# Fitting a minibinder to a bacterial tRNA-binding protein

The surface this binder covers on a bacterial tRNA-binding protein combines an exposed strand edge, a hydrophobic patch beside the N-terminus, and loops bearing polar and basic side chains. The 89-residue minibinder meets it with a loop, strands and helices.

Target sequence: MRVGTVLSADRNPIARKPAFVLKIDLGPSLGVRTSSAQLVARHDVADLVGRQVICVVNFPAKHVAGVRSEVLVLAATPSETEAVVIRPDQVVPNGVRIA

Starting binder: SDDDDAWQLAISDDGNGKPKLLVKLGAGESVIFDESDSASIDALVDLIGKAMGFSEKETKELKKLVKRKGAKSFFSIFNAADDFFEARR

The two are predicted to dock like this:
């Protein structure tokens, strides 16, 4: 798992469940990756852009509602329909491991 | 389901009033992870191995690596899996 910073978040208009398409900076080694994430219930664009998140990076990419999702964003799930992103308490370099 | 082929990884409690890690990958499979429970460590490694596209043989090799490293926390198990995956590329 690696830390990344959300560069952009856009609603995916063709997704059946509300989702954001995220572009995430995972540092110089991994670069910018795309994630389709169901974060709309608890997040909006303004609170996601510039936020650090934790990503799973070594799973095969999946096509989700017309988007190639390359990484998975780690979230706490207060309910089956809600997900809240997890982040470091302090800003850290993009691409660092979680231990 | 409506989210076919989407993988989701979430941390949540198990609903019993104790904090535990719920690891859910995609629509079908989840593990309640407890680092003090060796069976849950093996179940997490199986889930990660499936998600990374490992064979049963590769997953058994990963379980041995996790044991050798003494990896017991959720993140240290993922780090061992990432090392195993990257070494095989």

All structures and outcomes here come from a structural model, so they are plausible predictions that no experiment has checked. Each candidate is compared with the parent sequence, the best design so far. Mutated residues always belong to the binder, and the residues they touch belong to the target.

## 1. W7H/Q8M/I11V

Loop residue W7 packs against F59, K62 and L72. Its neighbor Q8 grazes Q38 and L72, and I11, in the first strand, lightly touches the A75–T77 stretch and I86. What follows when all three change?

Predicted binding is improved, and this becomes the parent sequence. H7 keeps the K62 and L72 contacts and hydrogen-bonds to S69, while M8 reaches A83. V11 packs on L74 and pairs its backbone with A75 and T77, and binder L9 pairs with V73. Fuller strand pairing and a polar anchor are both plausible contributors.

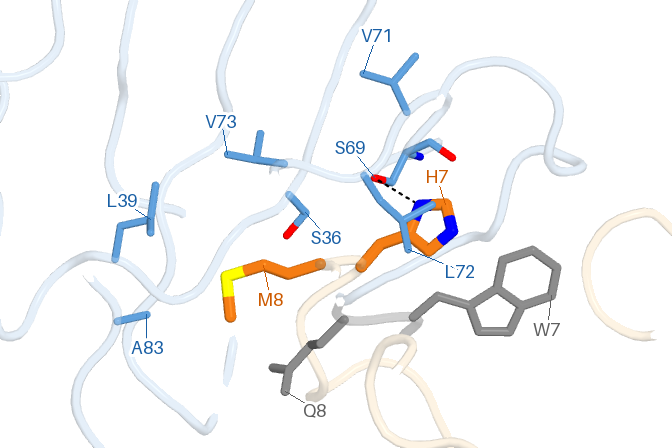
W7H and Q8M near target S69, L72 and A83, with old side chains gray, new ones orange and target residues blue. Only one of the repeated predictions is pictured each time, with dashes for its possible hydrogen bonds; the description keeps to bonds found in a majority of the models.

## 2. L25F/D83E

L25, in the second strand, rests on F59, and D83, in the third helix, forms a salt bridge with R97. Does it help to enlarge both?

Predicted binding is essentially unchanged, so the parent stays. F25 still meets F59, but E83 finds no lasting partner. A new salt bridge from binder D5 to K62 may offset that loss.

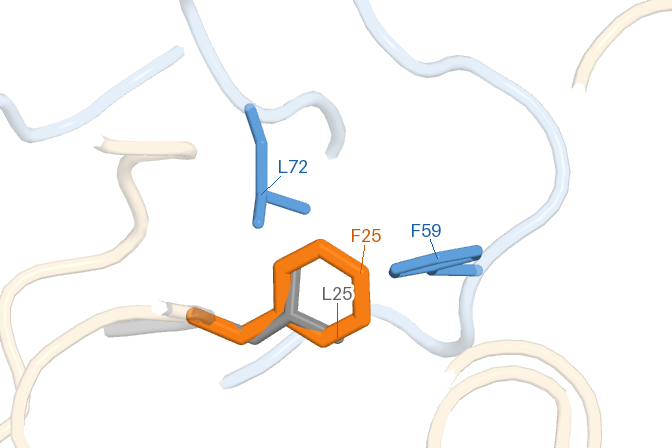
L25F beside target F59 and L72.

## 3. I48G/F75L/N79A/E86D

I48, in the first helix, brushes F59. In the third helix, F75 packs on M1, L74 and I98, N79 contacts R97 and hydrogen-bonds to the I98 backbone, and E86 engages R2 and N58. What if each is made smaller?

Predicted binding is sharply reduced, and the candidate is dropped. The model cannot place it reliably. Lost packing, lost polar contacts and a helix-weakening glycine could all contribute.

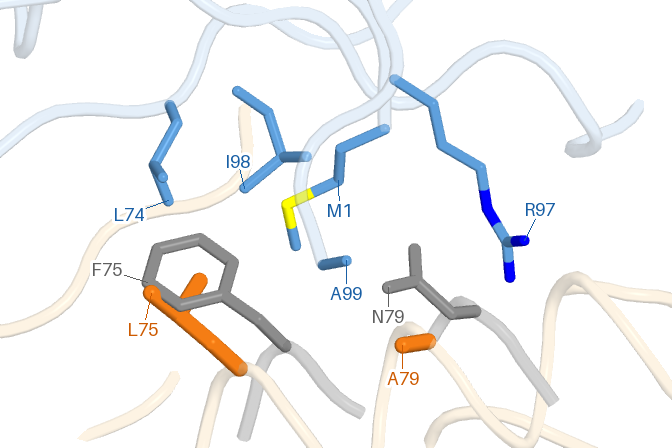
F75L and N79A with target M1, L74, R97 and I98.

## 4. M8I/F78Y

M8 touches A83, and F78, in the third helix, lies against M1 and V56. How do a branched side chain and an added hydroxyl fare?

They leave predicted binding reduced and the binder's position uncertain, so neither is kept. Burying a hydroxyl against nonpolar residues may be costly, though M8I could equally be responsible.

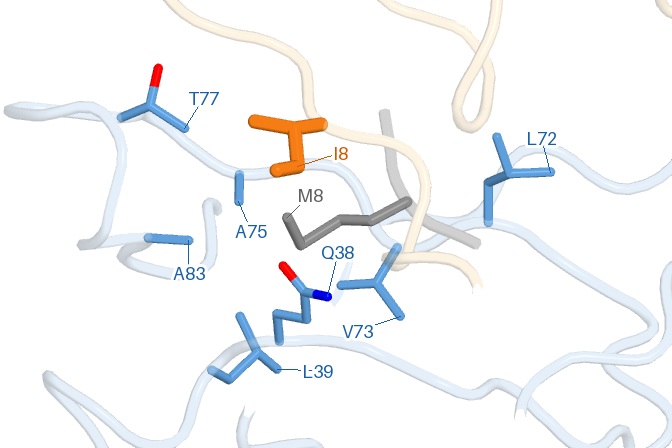
M8I near target Q38, L39 and A83, with the variant laid onto the earlier design's pose.

## 5. F74M

F74, in the third helix, packs against M1. What does a flexible side chain do in place of this ring?

Predicted binding is improved, and F74M joins the parent. M74 only skims M1, while binder M8 gains contact with Q38. The contacts do not clearly explain the gain; perhaps methionine lets the helix settle more comfortably.

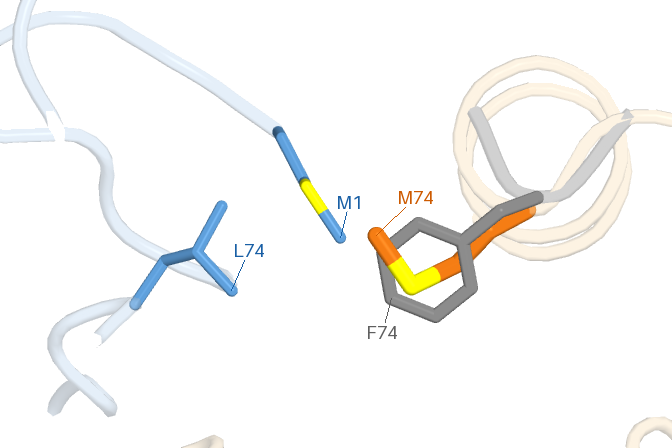
F74M alongside target M1 and L74.

## 6. H7Q/V11I/P19G/F85Q

H7 hydrogen-bonds to S69, V11 pairs with A75 and T77, loop residue P19 has no regular partner, and F85, in the third helix, rests on N58. What is the effect of replacing them together?

The result is reduced predicted binding, and the parent stands. Q7 still packs on K62, S69 and L72 but loses the hydrogen bonds to S69. I11 preserves the strand pairing, Q85 still meets N58, and G19 stays clear of the target. That makes position 7 a suspect, though it is not isolated here.

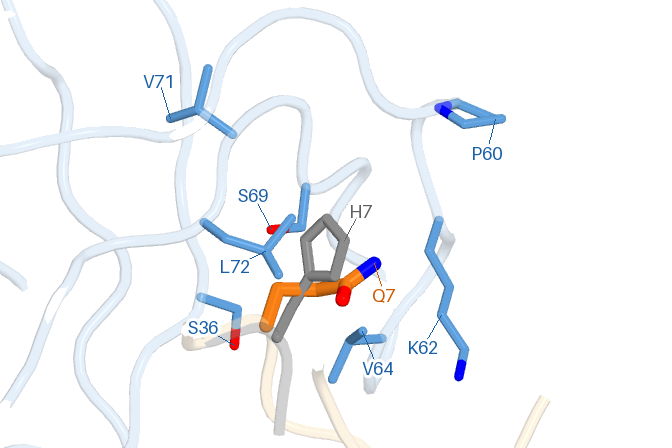
H7Q among target K62, S69 and L72.

## 7. D5K/A6V

In the opening loop, D5 hydrogen-bonds to the backbone of R16 and K17, and A6 touches Q38. How does the loop respond to a reversed charge and added bulk?

Predicted binding is reduced, so both are discarded. V6 reaches A37 as well as Q38, but K5 gives up the hydrogen bonds and merely grazes V64. Lysine probably suits this basic neighborhood poorly.

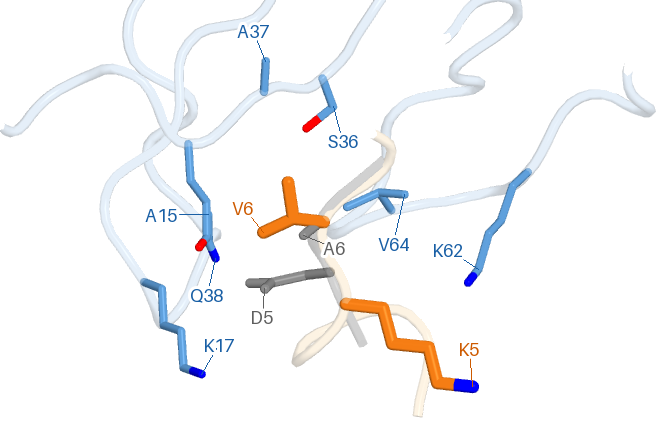
D5K and A6V near target K17, A37, Q38 and V64.

## 8. F78L/D82I

F78 covers M1 and V56. One helical turn away, D82 hydrogen-bonds to N58 and the M1 backbone. What happens when both become aliphatic?

Predicted binding is greatly reduced, with no dependable placement, and the parent is retained. Isoleucine cannot make the aspartate's hydrogen bonds, and leucine may fill the ring's space poorly.

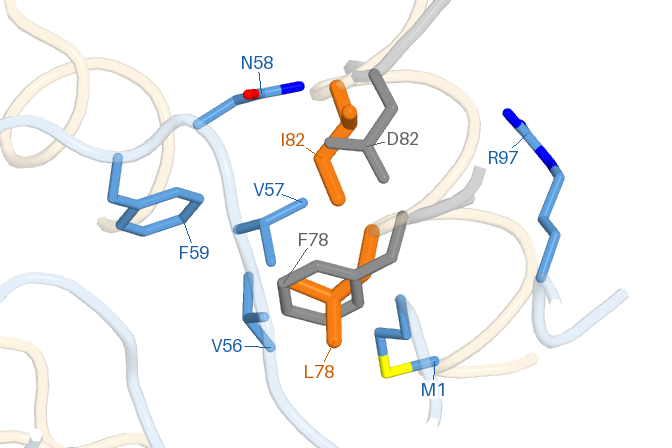
F78L and D82I facing target M1, V56 and N58.

## 9. P19G/L25I

P19 lies clear of the target, while L25 packs on F59. What comes of a looser loop and a β-branched strand residue?

This pair gives improved predicted binding and is carried forward. G19 remains out of contact and I25 still rests on F59, so the contacts offer no explanation. The binder's own fold may benefit, since isoleucine favors strands.

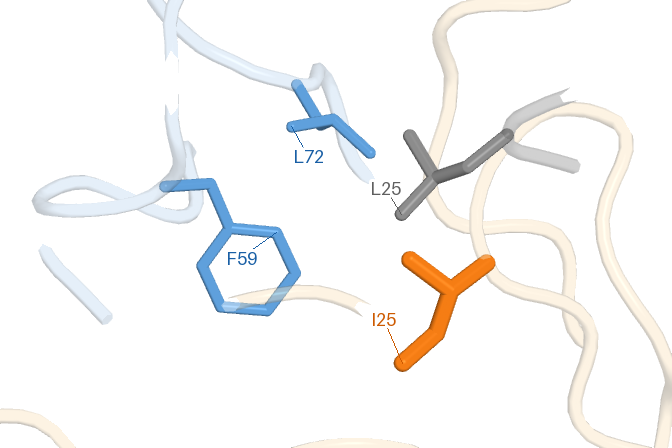
L25I beside target F59 and L72, with the old binder laid onto the new pose.

## 10. H7V

H7 sits among K62, S69 and L72 and hydrogen-bonds to S69. How does valine compare?

Predicted binding is strongly reduced, and histidine stays. V7 touches the same residues but cannot make the side-chain hydrogen bond, and binder L9 and D82 lose contacts with M1. Together with the tryptophan and glutamine variants, this suggests that the site rewards a well-placed bond to S69 beyond packing alone.

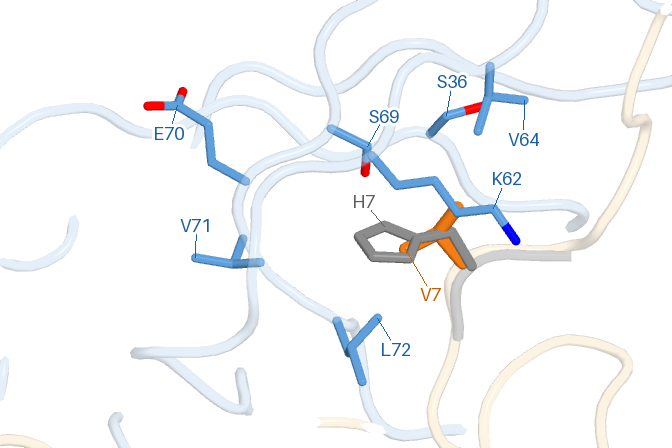
H7V amid target K62, S69 and L72.

## 11. V45I/F85Q

V45, in the first helix, makes no lasting target contact, and F85 leans on N58. Do these substitutions matter?

With predicted binding about unchanged, the parent is kept. I45 stays off the target and Q85 maintains the N58 contact, so an aromatic ring seems dispensable at position 85.

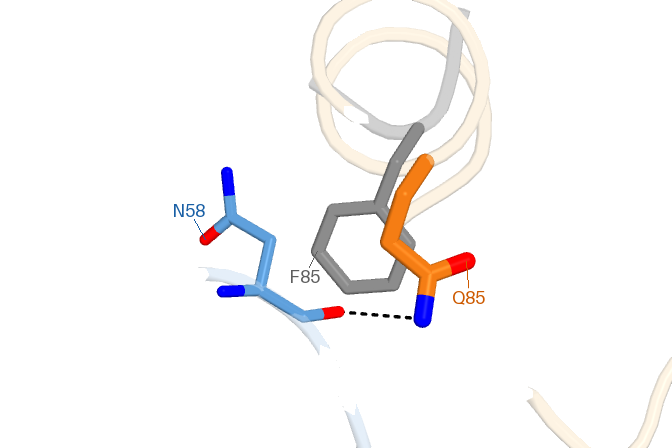
F85Q next to target N58.

## 12. S1E/D4G/F75D/F78V

S1 has no regular partner, and D4 brushes R16 and K62. F75 packs on M1, L74 and I98, and F78 on M1, V56 and F59. What results from changing the loop and both rings?

Predicted binding is heavily reduced, and the candidate is set aside. E1 and G4 make only glancing contacts. D75 loses L74 and I98, and V78 no longer reaches F59. The likeliest cause is thinner packing, with a charge placed against a hydrophobic patch.

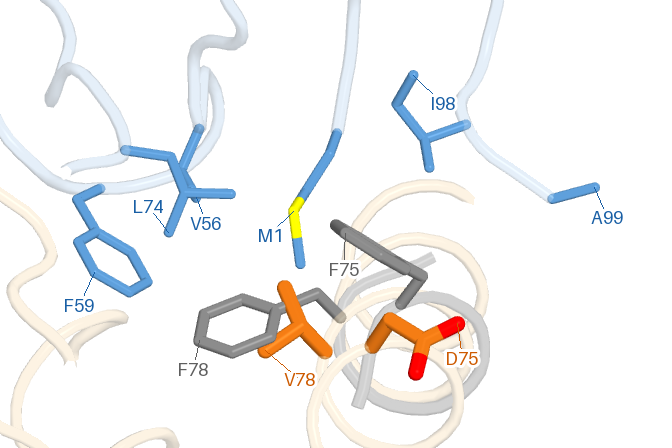
F75D and F78V over target M1, V56, F59, L74 and I98.

## 13. D3Y/S12H/G26Y

Loop residue D3 has no stable contact, S12 in the first strand skims T77, and loop residue G26 skims L72. What do larger rings bring?

They bring reduced predicted binding and are not adopted. Both tyrosines pack on K62, Y26 also meets L72, and H12 hydrogen-bonds to the T77 backbone. However, binder M8 loses L39 and binder L9 loses M1, so the added bulk may disturb the existing fit.

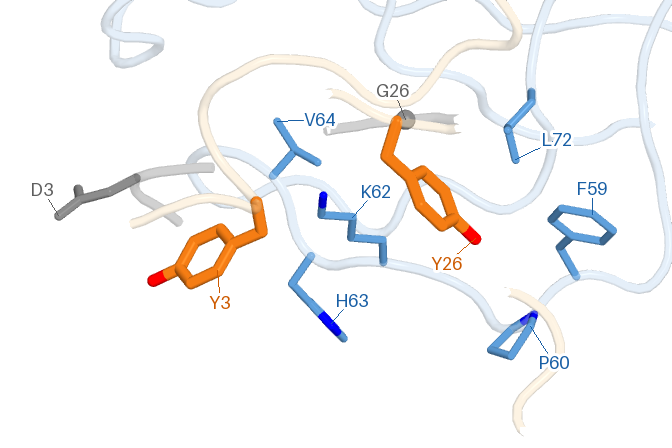
D3Y and G26Y near target K62 and L72, with the old binder laid onto the new pose.

## 14. D4F/N79S/D82S

D4 lightly touches R16 and K62. N79 hydrogen-bonds to the backbone of M1 and I98, and D82 to N58 and the M1 backbone. How does a ring in the loop combine with two serines in the helix?

Predicted binding is much reduced, leaving the parent in place. F4 packs on R16. S79 bonds to R97 and S82 to V57 and N58, but neither holds M1, and binder I25 and A51 lose F59. The shorter side chains may seat the helix differently.

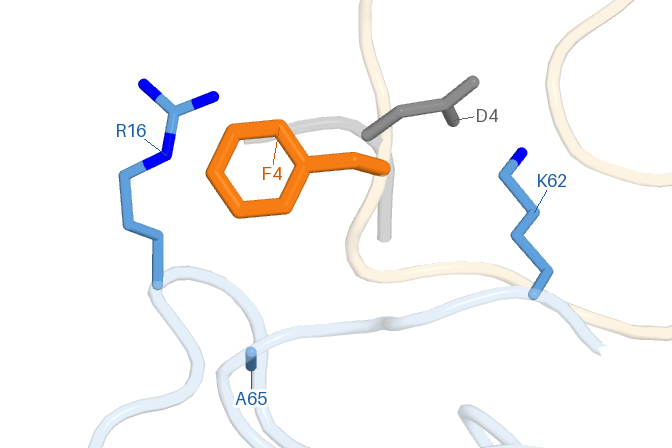
D4F near target R16 and K62.

## 15. A10D/D14Y

A10, in the first strand, grazes A75 and T77, while loop residue D14 is away from the target. What does exchanging them for aspartate and tyrosine do?

Predicted binding is improved, and both enter the parent. D10 packs on T77, and Y14 makes no steady contact. Binder D82 trades its M1 hydrogen bond for salt bridges with R2 and R97. Closer contact at the strand may help, but neither mutation is tested alone.

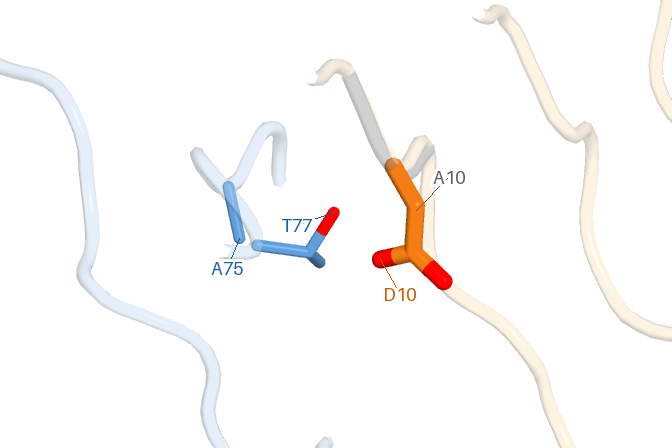
A10D beside target A75 and T77.

## 16. D2N

D2, in the opening loop, just reaches K17. Does its charge matter?

Predicted binding is effectively unchanged, and the parent stays. N2 has no lasting partner, suggesting that the original contact contributes little.

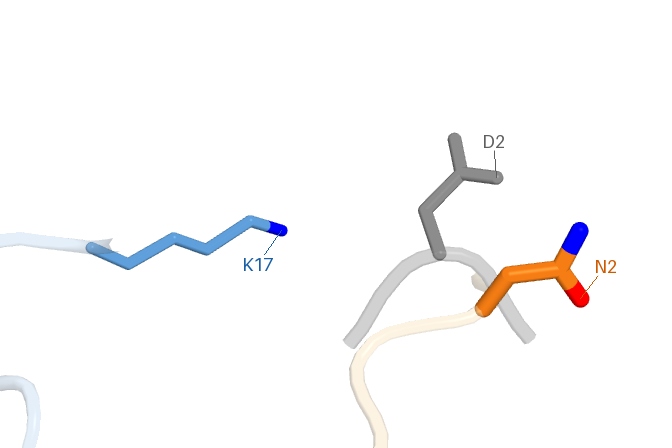
D2N near target K17.

## 17. D2H/A27S/S76E/R89Q

D2 brushes K17, and loop residue A27 brushes K62. S76, in the third helix, and terminal R89 have no regular target contacts. How does this combination fare?

It yields improved predicted binding and becomes the parent. Of the new residues, only S27 engages the target, hydrogen-bonding to K62. Binder D82 returns from R2 to the M1 backbone, and binder E86 forms a salt bridge with R2. The serine is a plausible contributor, though credit cannot be separated.

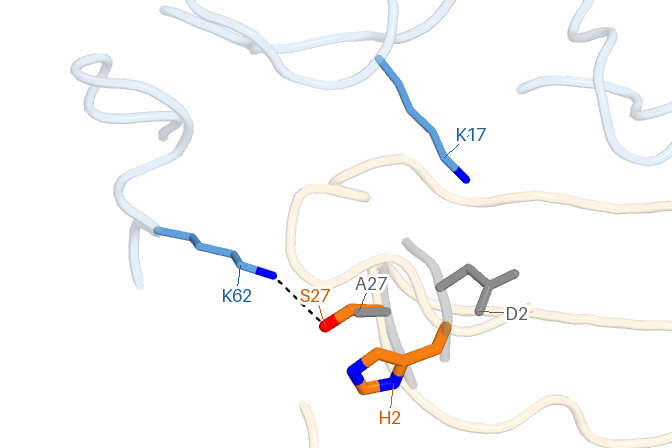
A27S and D2H with target K62 and K17.

## What this target wants

Candidate 17 is the best design overall, with a confidently modelled interface and predicted binding greatly improved over the start.

Final binder: SHDDDAHMLDVSDYGNGKGKLLVKIGSGESVIFDESDSASIDALVDLIGKAMGFSEKETKELKKLVKRKGAKSMFEIFNAADDFFEARQ

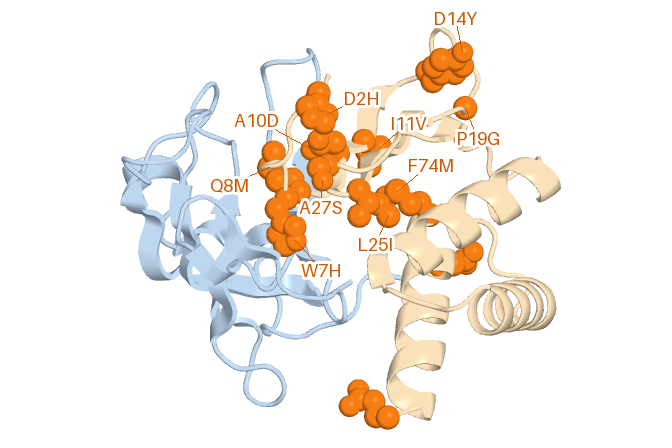
The final complex, with the target pale blue, the binder pale orange and side chains that differ from the start as orange spheres.

The predictions favor a binder strand at positions 9–11 that pairs with target V73, A75 and T77, with binder L9 packing on target M1, V56 and L74. Just before it, histidine at position 7 has the clearest support of any interface residue, fitting between target K62 and L72 and bonding to S69. A small polar residue at binder position 27 can also engage K62.

The hydrophobic patch appears to want binder F75 and F78 over target M1, V56, L74 and I98, with nonpolar binder residues 25, 48, 51 and 52 around target F59. At its rim, binder N79 and D82 bond to the target backbone, and acidic binder residues 82, 83 and 86 meet target N58, R97 and R2. Support for these positions comes from modelled contacts and grouped mutations, so their individual importance is less certain.

The predictions disfavor losing the hydrogen bond at binder position 7, shrinking or adding polarity to the rings at 75 and 78, and shortening or removing the polar groups at 79 and 82. Positive charge at position 5 and extra bulk near target K62 also look unpromising, whereas binder positions 2 and 85 appear more forgiving.